A loop tryptophan is the most distinctive residue of this site on the target, a cyanophage baseplate Pam3 plug gp18 domain-containing protein from Gammaproteobacteria. The binder is a 116-residue nanobody.

Target sequence: MYKIKLKSMPYQEFHFTIRDCKLRVTLRYNSIGTQWFMDVYDVKKQKVIVQGAALVVGTPILWRSPTEYYFYLTDEEQLGLDPIFMDDLDSRCVLHVGLKSEVLDEAI

Starting binder: QVQLQESGGGLVQAGGSLRLSCVASGRIDSNYMEVWFRQAPGKERKFVAAILGGTPIYAESVKGRFTISRDNAKNTVHLQMNSLKPEDTAVYYCHSYNILTGERYWGKGTQVTVSS

Numbering is sequential along each chain and follows no antibody scheme. Initially, the binder's CDR2 loop covers that tryptophan, Trp63, together with target Pro60, Tyr70 and Tyr72. CDR1 and the framework meet the target stretch from Val103 to Glu106, while CDR3 reaches target Met1, Tyr72, His96, Glu102 and Ile108.

Structures and outcomes alike are computed: a prediction, not an assay, settles each comparison. Each step modifies the best design so far, called the parent sequence, and is judged against it.

The first step models L52Y, which appears to impair binding severely. Binder Leu52, in CDR2, lies against target Pro60 and the strand residues Tyr70 and Tyr72. The variant cannot be placed reliably; a larger, rigid phenol may fit poorly among these rings.

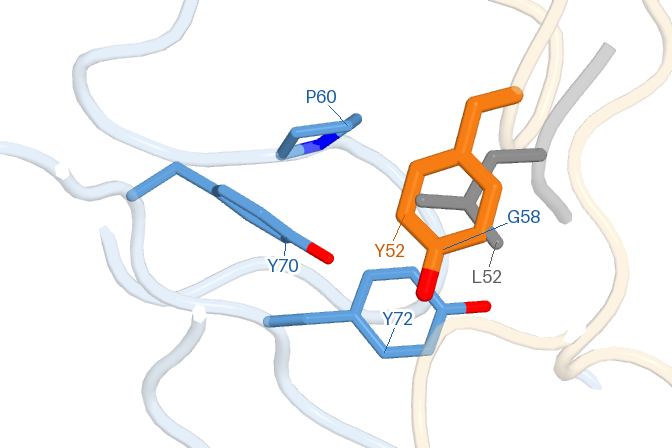
L52Y is shown near target Pro60, Tyr70 and Tyr72, with the old side chain gray, the new one orange and target residues blue. In every panel, a dashed line is a polar contact in that particular model; the text goes by what most predictions agree on, which may be fewer bonds.

The R104G variant looks like a worse binder than the parent sequence in the prediction. Binder Arg104, in CDR3, hydrogen-bonds to the backbone of target Glu102 and rests against target Ile108. Glycine has no side chain to do either, a plausible cost, although the variant's pose is uncertain.

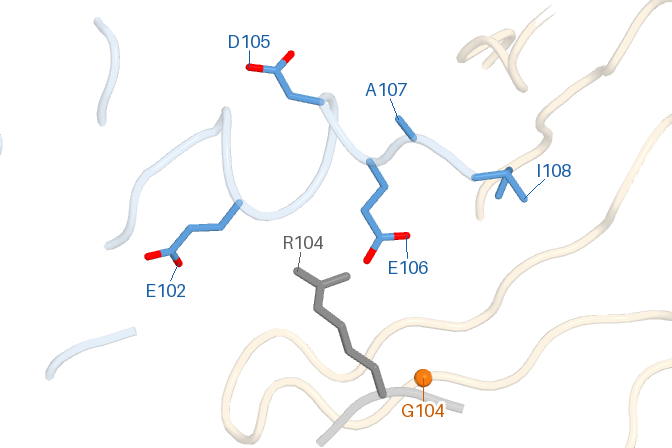
R104G is shown near target Glu102, Glu106 and Ile108.

The next step tries I99Y; binding drops, per the model. Binder Ile99, in CDR3, contacts target Met1 and Tyr72. No dependable pose emerges with tyrosine, which may be too bulky for a space that accommodates a branched aliphatic group.

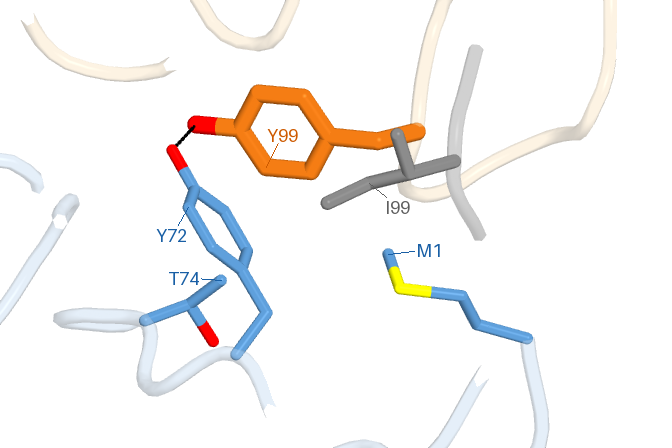
I99Y is shown with target Met1, Tyr72 and Thr74.

Per the model, L100I with R104E probably impairs recognition of the target. In the parent sequence, Leu100 meets target His96, and Arg104 bonds to the target backbone. Glutamate cannot donate that hydrogen bond and would bring negative charge toward an acidic stretch. However, the new geometry is unresolved, and either replacement could be responsible.

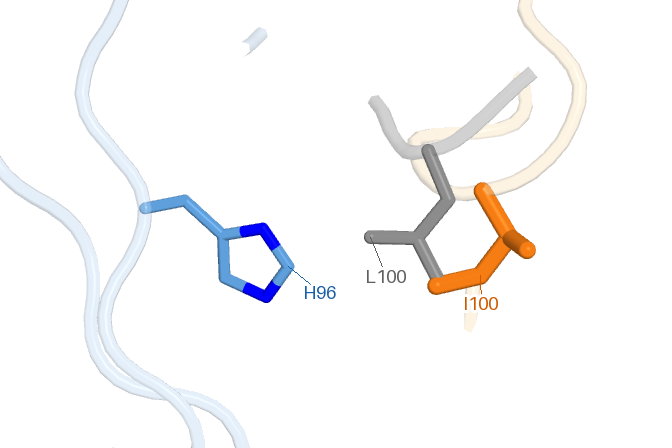
L100I is shown beside target His96, with the variant superposed on the earlier design's pose.

Combining L52V and G53L greatly weakens predicted binding. Valine shortens the binder side chain that reaches the target's proline and tyrosines, while leucine adds bulk where binder Gly53 only grazes target Gly58 and Tyr72. The complex is poorly defined, and the two effects cannot be separated.

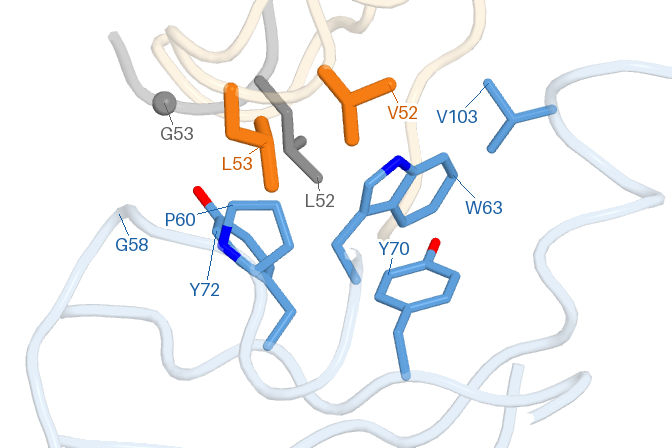
L52V and G53L are shown with target Gly58, Pro60, Trp63, Tyr70 and Tyr72.

Set against the parent sequence, the L52D variant is predicted to bind far more weakly. It has no reliable placement, but putting a carboxylate where leucine covers target Pro60, Tyr70 and Tyr72 would probably sacrifice nonpolar packing and strip water from a charge.

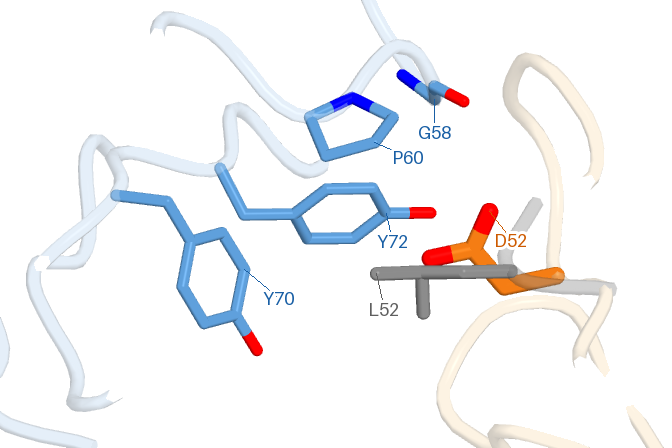
L52D is shown near target Pro60, Tyr70 and Tyr72, with the variant superposed on the earlier design's pose.

Modeled next is N31D with T55V, and the pair appears to enhance binding. In CDR1, Asn31 only brushes target Thr74 and Gln78, whereas Asp31 packs against target Tyr72 and hydrogen-bonds to it. In CDR2, Val55 gives up threonine's hydrogen bond to the backbone of target Gly58, keeps target Pro60, and adds target Trp63 and Arg64, bonding to Trp63 through its own backbone. Binder Ile57 gains target Arg64 and Leu104, while binder Phe37, Tyr97 and Arg104 lose some packing. A carboxylate suits a tyrosine hydroxyl, and valine suits nonpolar rings, so either may contribute. Both are carried forward.

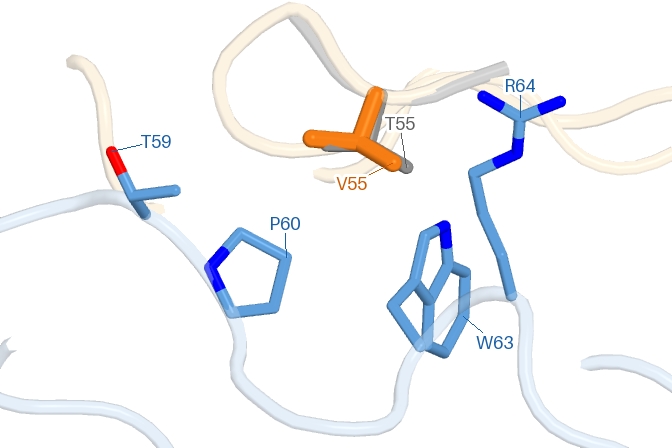
T55V is shown with target Pro60, Trp63 and Arg64, with the earlier binder superposed on the variant's pose.

The I57L variant looks like a better binder than the parent sequence in the model, and is retained. Binder Ile57 touches target Trp63, Arg64 and Leu104; leucine keeps only Trp63, and binder Arg104 loses its bond to the target backbone. These losses do not explain the improvement.

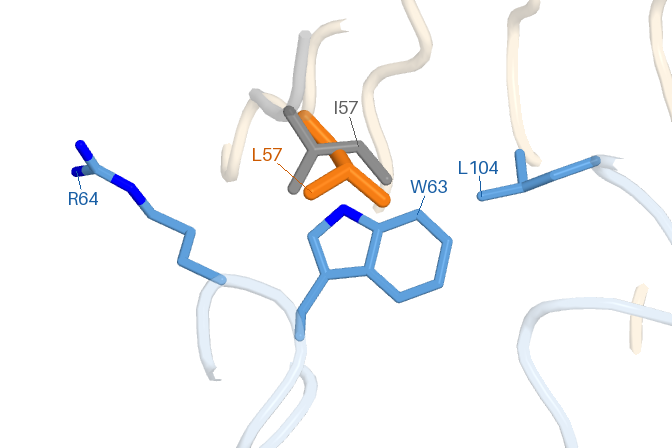
I57L is shown with target Trp63, Arg64 and Leu104.

When S30A and G53P are tried together, modeled binding drops sharply. The backbone of binder Ser30 hydrogen-bonds to target Tyr72, and binder Gly53 skims the target loop from Gly58 to Pro60. Proline may distort CDR2 by restricting its backbone, but the variant yields no trustworthy pose, and neither replacement is tested alone.

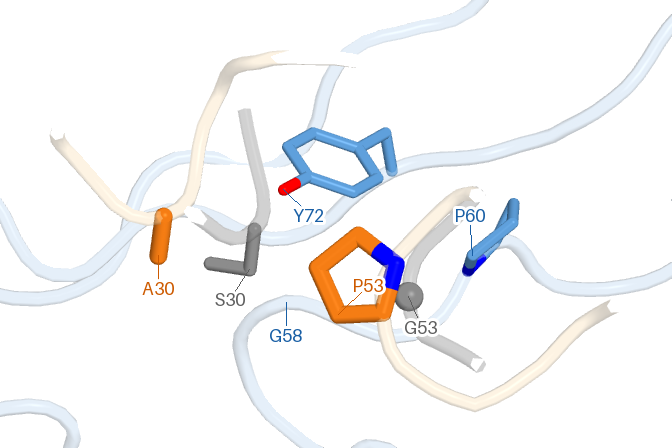
G53P and S30A are shown with target Gly58, Pro60 and Tyr72.

According to the model, M33I probably enhances recognition of the target. At this CDR1 position, both side chains contact target Trp63 and Val103. Elsewhere, binder Phe37 regains target Glu106, and binder Arg104 recovers its bond to the backbone of target Glu102. The less flexible isoleucine may seat the same hydrophobic patch more firmly. It joins the parent sequence.

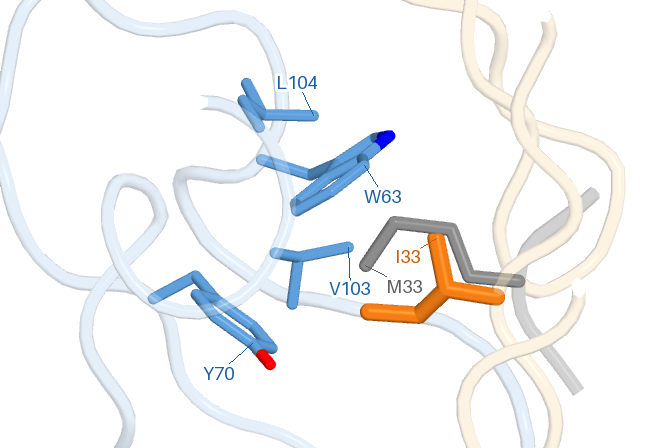
M33I is shown with target Trp63, Tyr70, Val103 and Leu104.

D31E with A50I greatly weakens computed binding. The longer binder Glu31 loses aspartate's hydrogen bond and close packing with target Tyr72. Binder Ile50 presses on target Trp63, Val103 and Leu104, where alanine makes little contact, yet binder Ile33 loses Trp63 and binder Phe37 loses Leu104. Binder Arg104 also trades a salt bridge with target Glu106 for contact with target Ile108. The added bulk may displace its neighbors, though the lost hydrogen bond could matter as much.

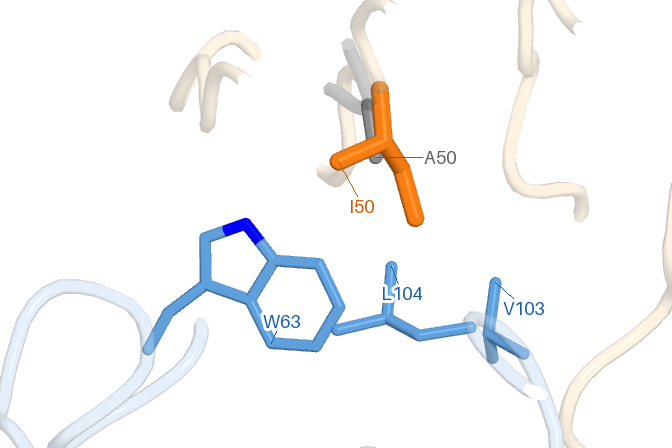
A50I is shown with target Trp63, Val103 and Leu104.

Compared with the parent sequence, the variant carrying L52F and L57P is expected to bind far more weakly. Both binder leucines contact target Trp63, and Leu52 also covers target Pro60, Tyr70 and Tyr72. The new arrangement is uncertain; phenylalanine could crowd this patch, and proline could disturb the CDR2 backbone.

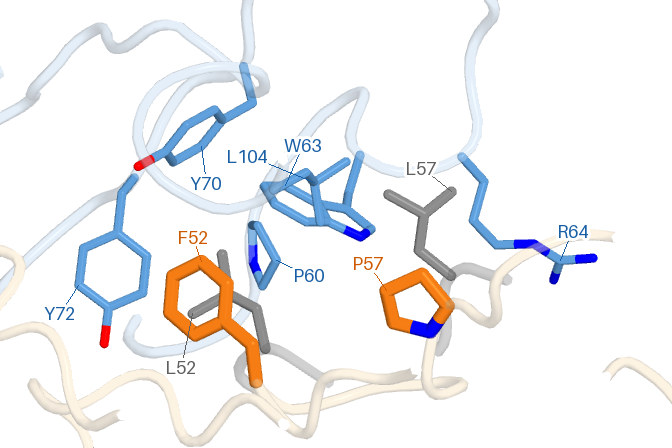
L52F and L57P are shown with target Pro60, Trp63, Arg64, Tyr70 and Tyr72.

This step models L52W, which appears to impair binding severely. Tryptophan touches the same target residues as leucine, and binder Leu57 gains target Leu104. However, binder Asp31 loses its packing against target Tyr72, and binder Leu100 leaves target His96. The large indole may be accommodated only at the expense of fit elsewhere.

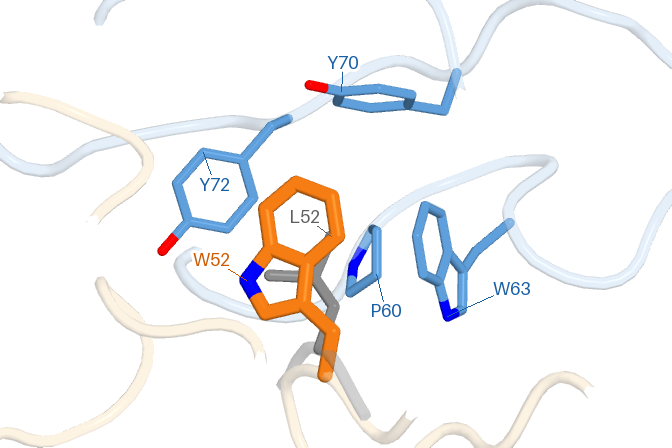
L52W is shown with target Pro60, Trp63, Tyr70 and Tyr72.

The variant with L100M and G102E looks like a better binder than the parent sequence in the prediction. In CDR3, Leu100 contacts target Thr74 and His96, while Met100 keeps only Thr74. Binder Gly102 has no lasting partner, but glutamate there lies against target Met1 and hydrogen-bonds to its backbone. Binder Ile33, Tyr97 and Ile99 gain target Tyr70, Met1 and His96, respectively. Engaging the target's amino terminus may steady CDR3, although the gain belongs to the pair. Both replacements are kept.

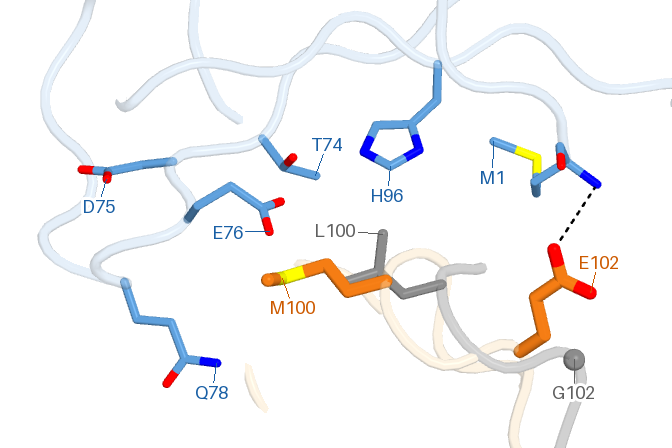
L100M and G102E are shown with target Met1, Thr74 and His96.

With L57F and I99V tried together, binding drops, per the model. Binder Phe57 extends leucine's contact with target Trp63 to target Arg64 and Leu104. Binder Val99 keeps isoleucine's partners, target Tyr72 and His96, and adds target Met1. The broader contacts do not account for the decline.

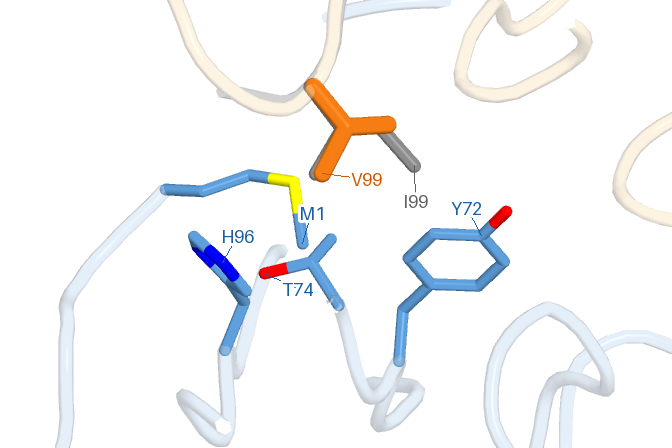
I99V is shown with target Met1, Tyr72, Thr74 and His96.

Per the model, S30N probably leaves recognition of the target intact. The backbone hydrogen bond from binder Ser30 to target Tyr72 gives way to a glancing contact, suggesting that this bond is dispensable. The parent sequence keeps serine.

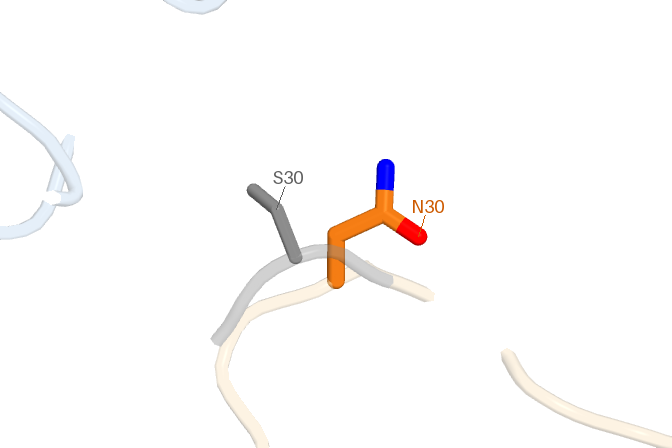
S30N is shown with no target residue near enough to draw.

G53Q with P56Y greatly weakens predicted binding. Binder Gly53 lightly touches target Gly58 and Pro60, as binder Pro56 does target Trp63 and Arg64. The variant cannot be positioned with confidence. Since both original residues make little contact, their role may be to shape CDR2 or leave room for the target loop.

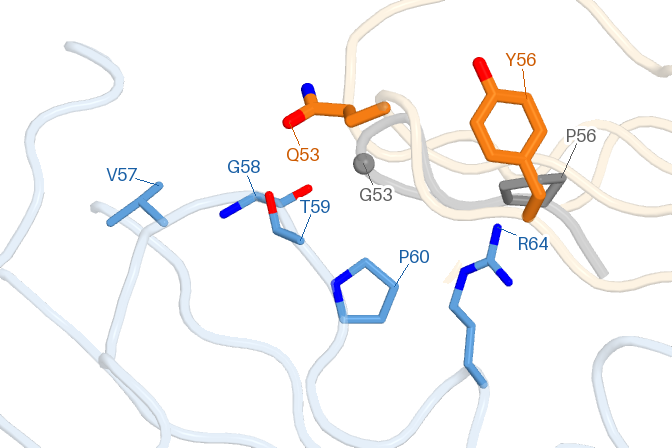
G53Q and P56Y are shown with target Gly58, Thr59, Pro60 and Arg64.

The best design overall carries N31D, M33I, T55V, I57L, L100M and G102E. Its interface is modeled confidently, and it is predicted to bind far better than the starting nanobody.

Final binder: QVQLQESGGGLVQAGGSLRLSCVASGRIDSDYIEVWFRQAPGKERKFVAAILGGVPLYAESVKGRFTISRDNAKNTVHLQMNSLKPEDTAVYYCHSYNIMTEERYWGKGTQVTVSS

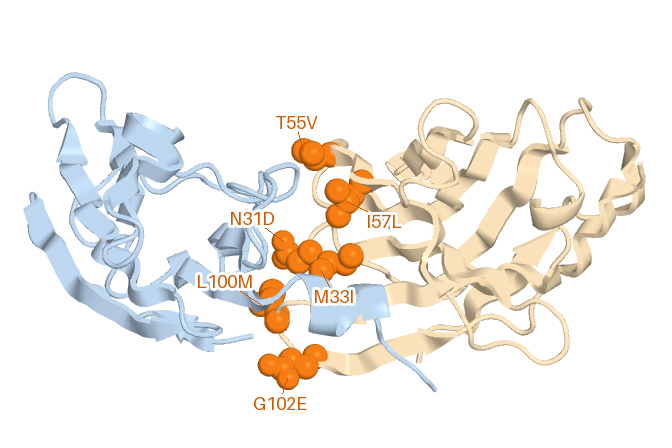
The final complex is shown with the target pale blue, the binder pale orange and side chains that differ from the start as orange spheres.

The predictions favor a binder that covers target Pro60, Trp63, Tyr70, Tyr72 and Val103 with moderately sized aliphatic side chains: Ile33, Leu52, Val55 and Leu57. Single replacements support isoleucine at 33 and leucine at 52 and 57, whereas Val55 arrives as part of a pair. Binder Val35, Phe37 and Phe47 extend the nonpolar surface over target Leu104, though they are never varied. In CDR3, Ile99 meets target Tyr72 and His96, and Met100 meets target Thr74.

Around this core, the favored design places polar groups by specific partners: binder Asp31 at target Tyr72, binder Glu102 at target Met1, and binder Arg104 at target Glu106 and the backbone of target Glu102. Neither acidic replacement is tested alone. The predictions disfavor large aromatic rings or aspartate at binder position 52, tyrosine at 99, and loss of Arg104. They also argue for keeping Gly53, since every paired replacement involving it fares far worse. Extra contacts alone are a poor guide here, and bulk added around target Trp63 is best avoided.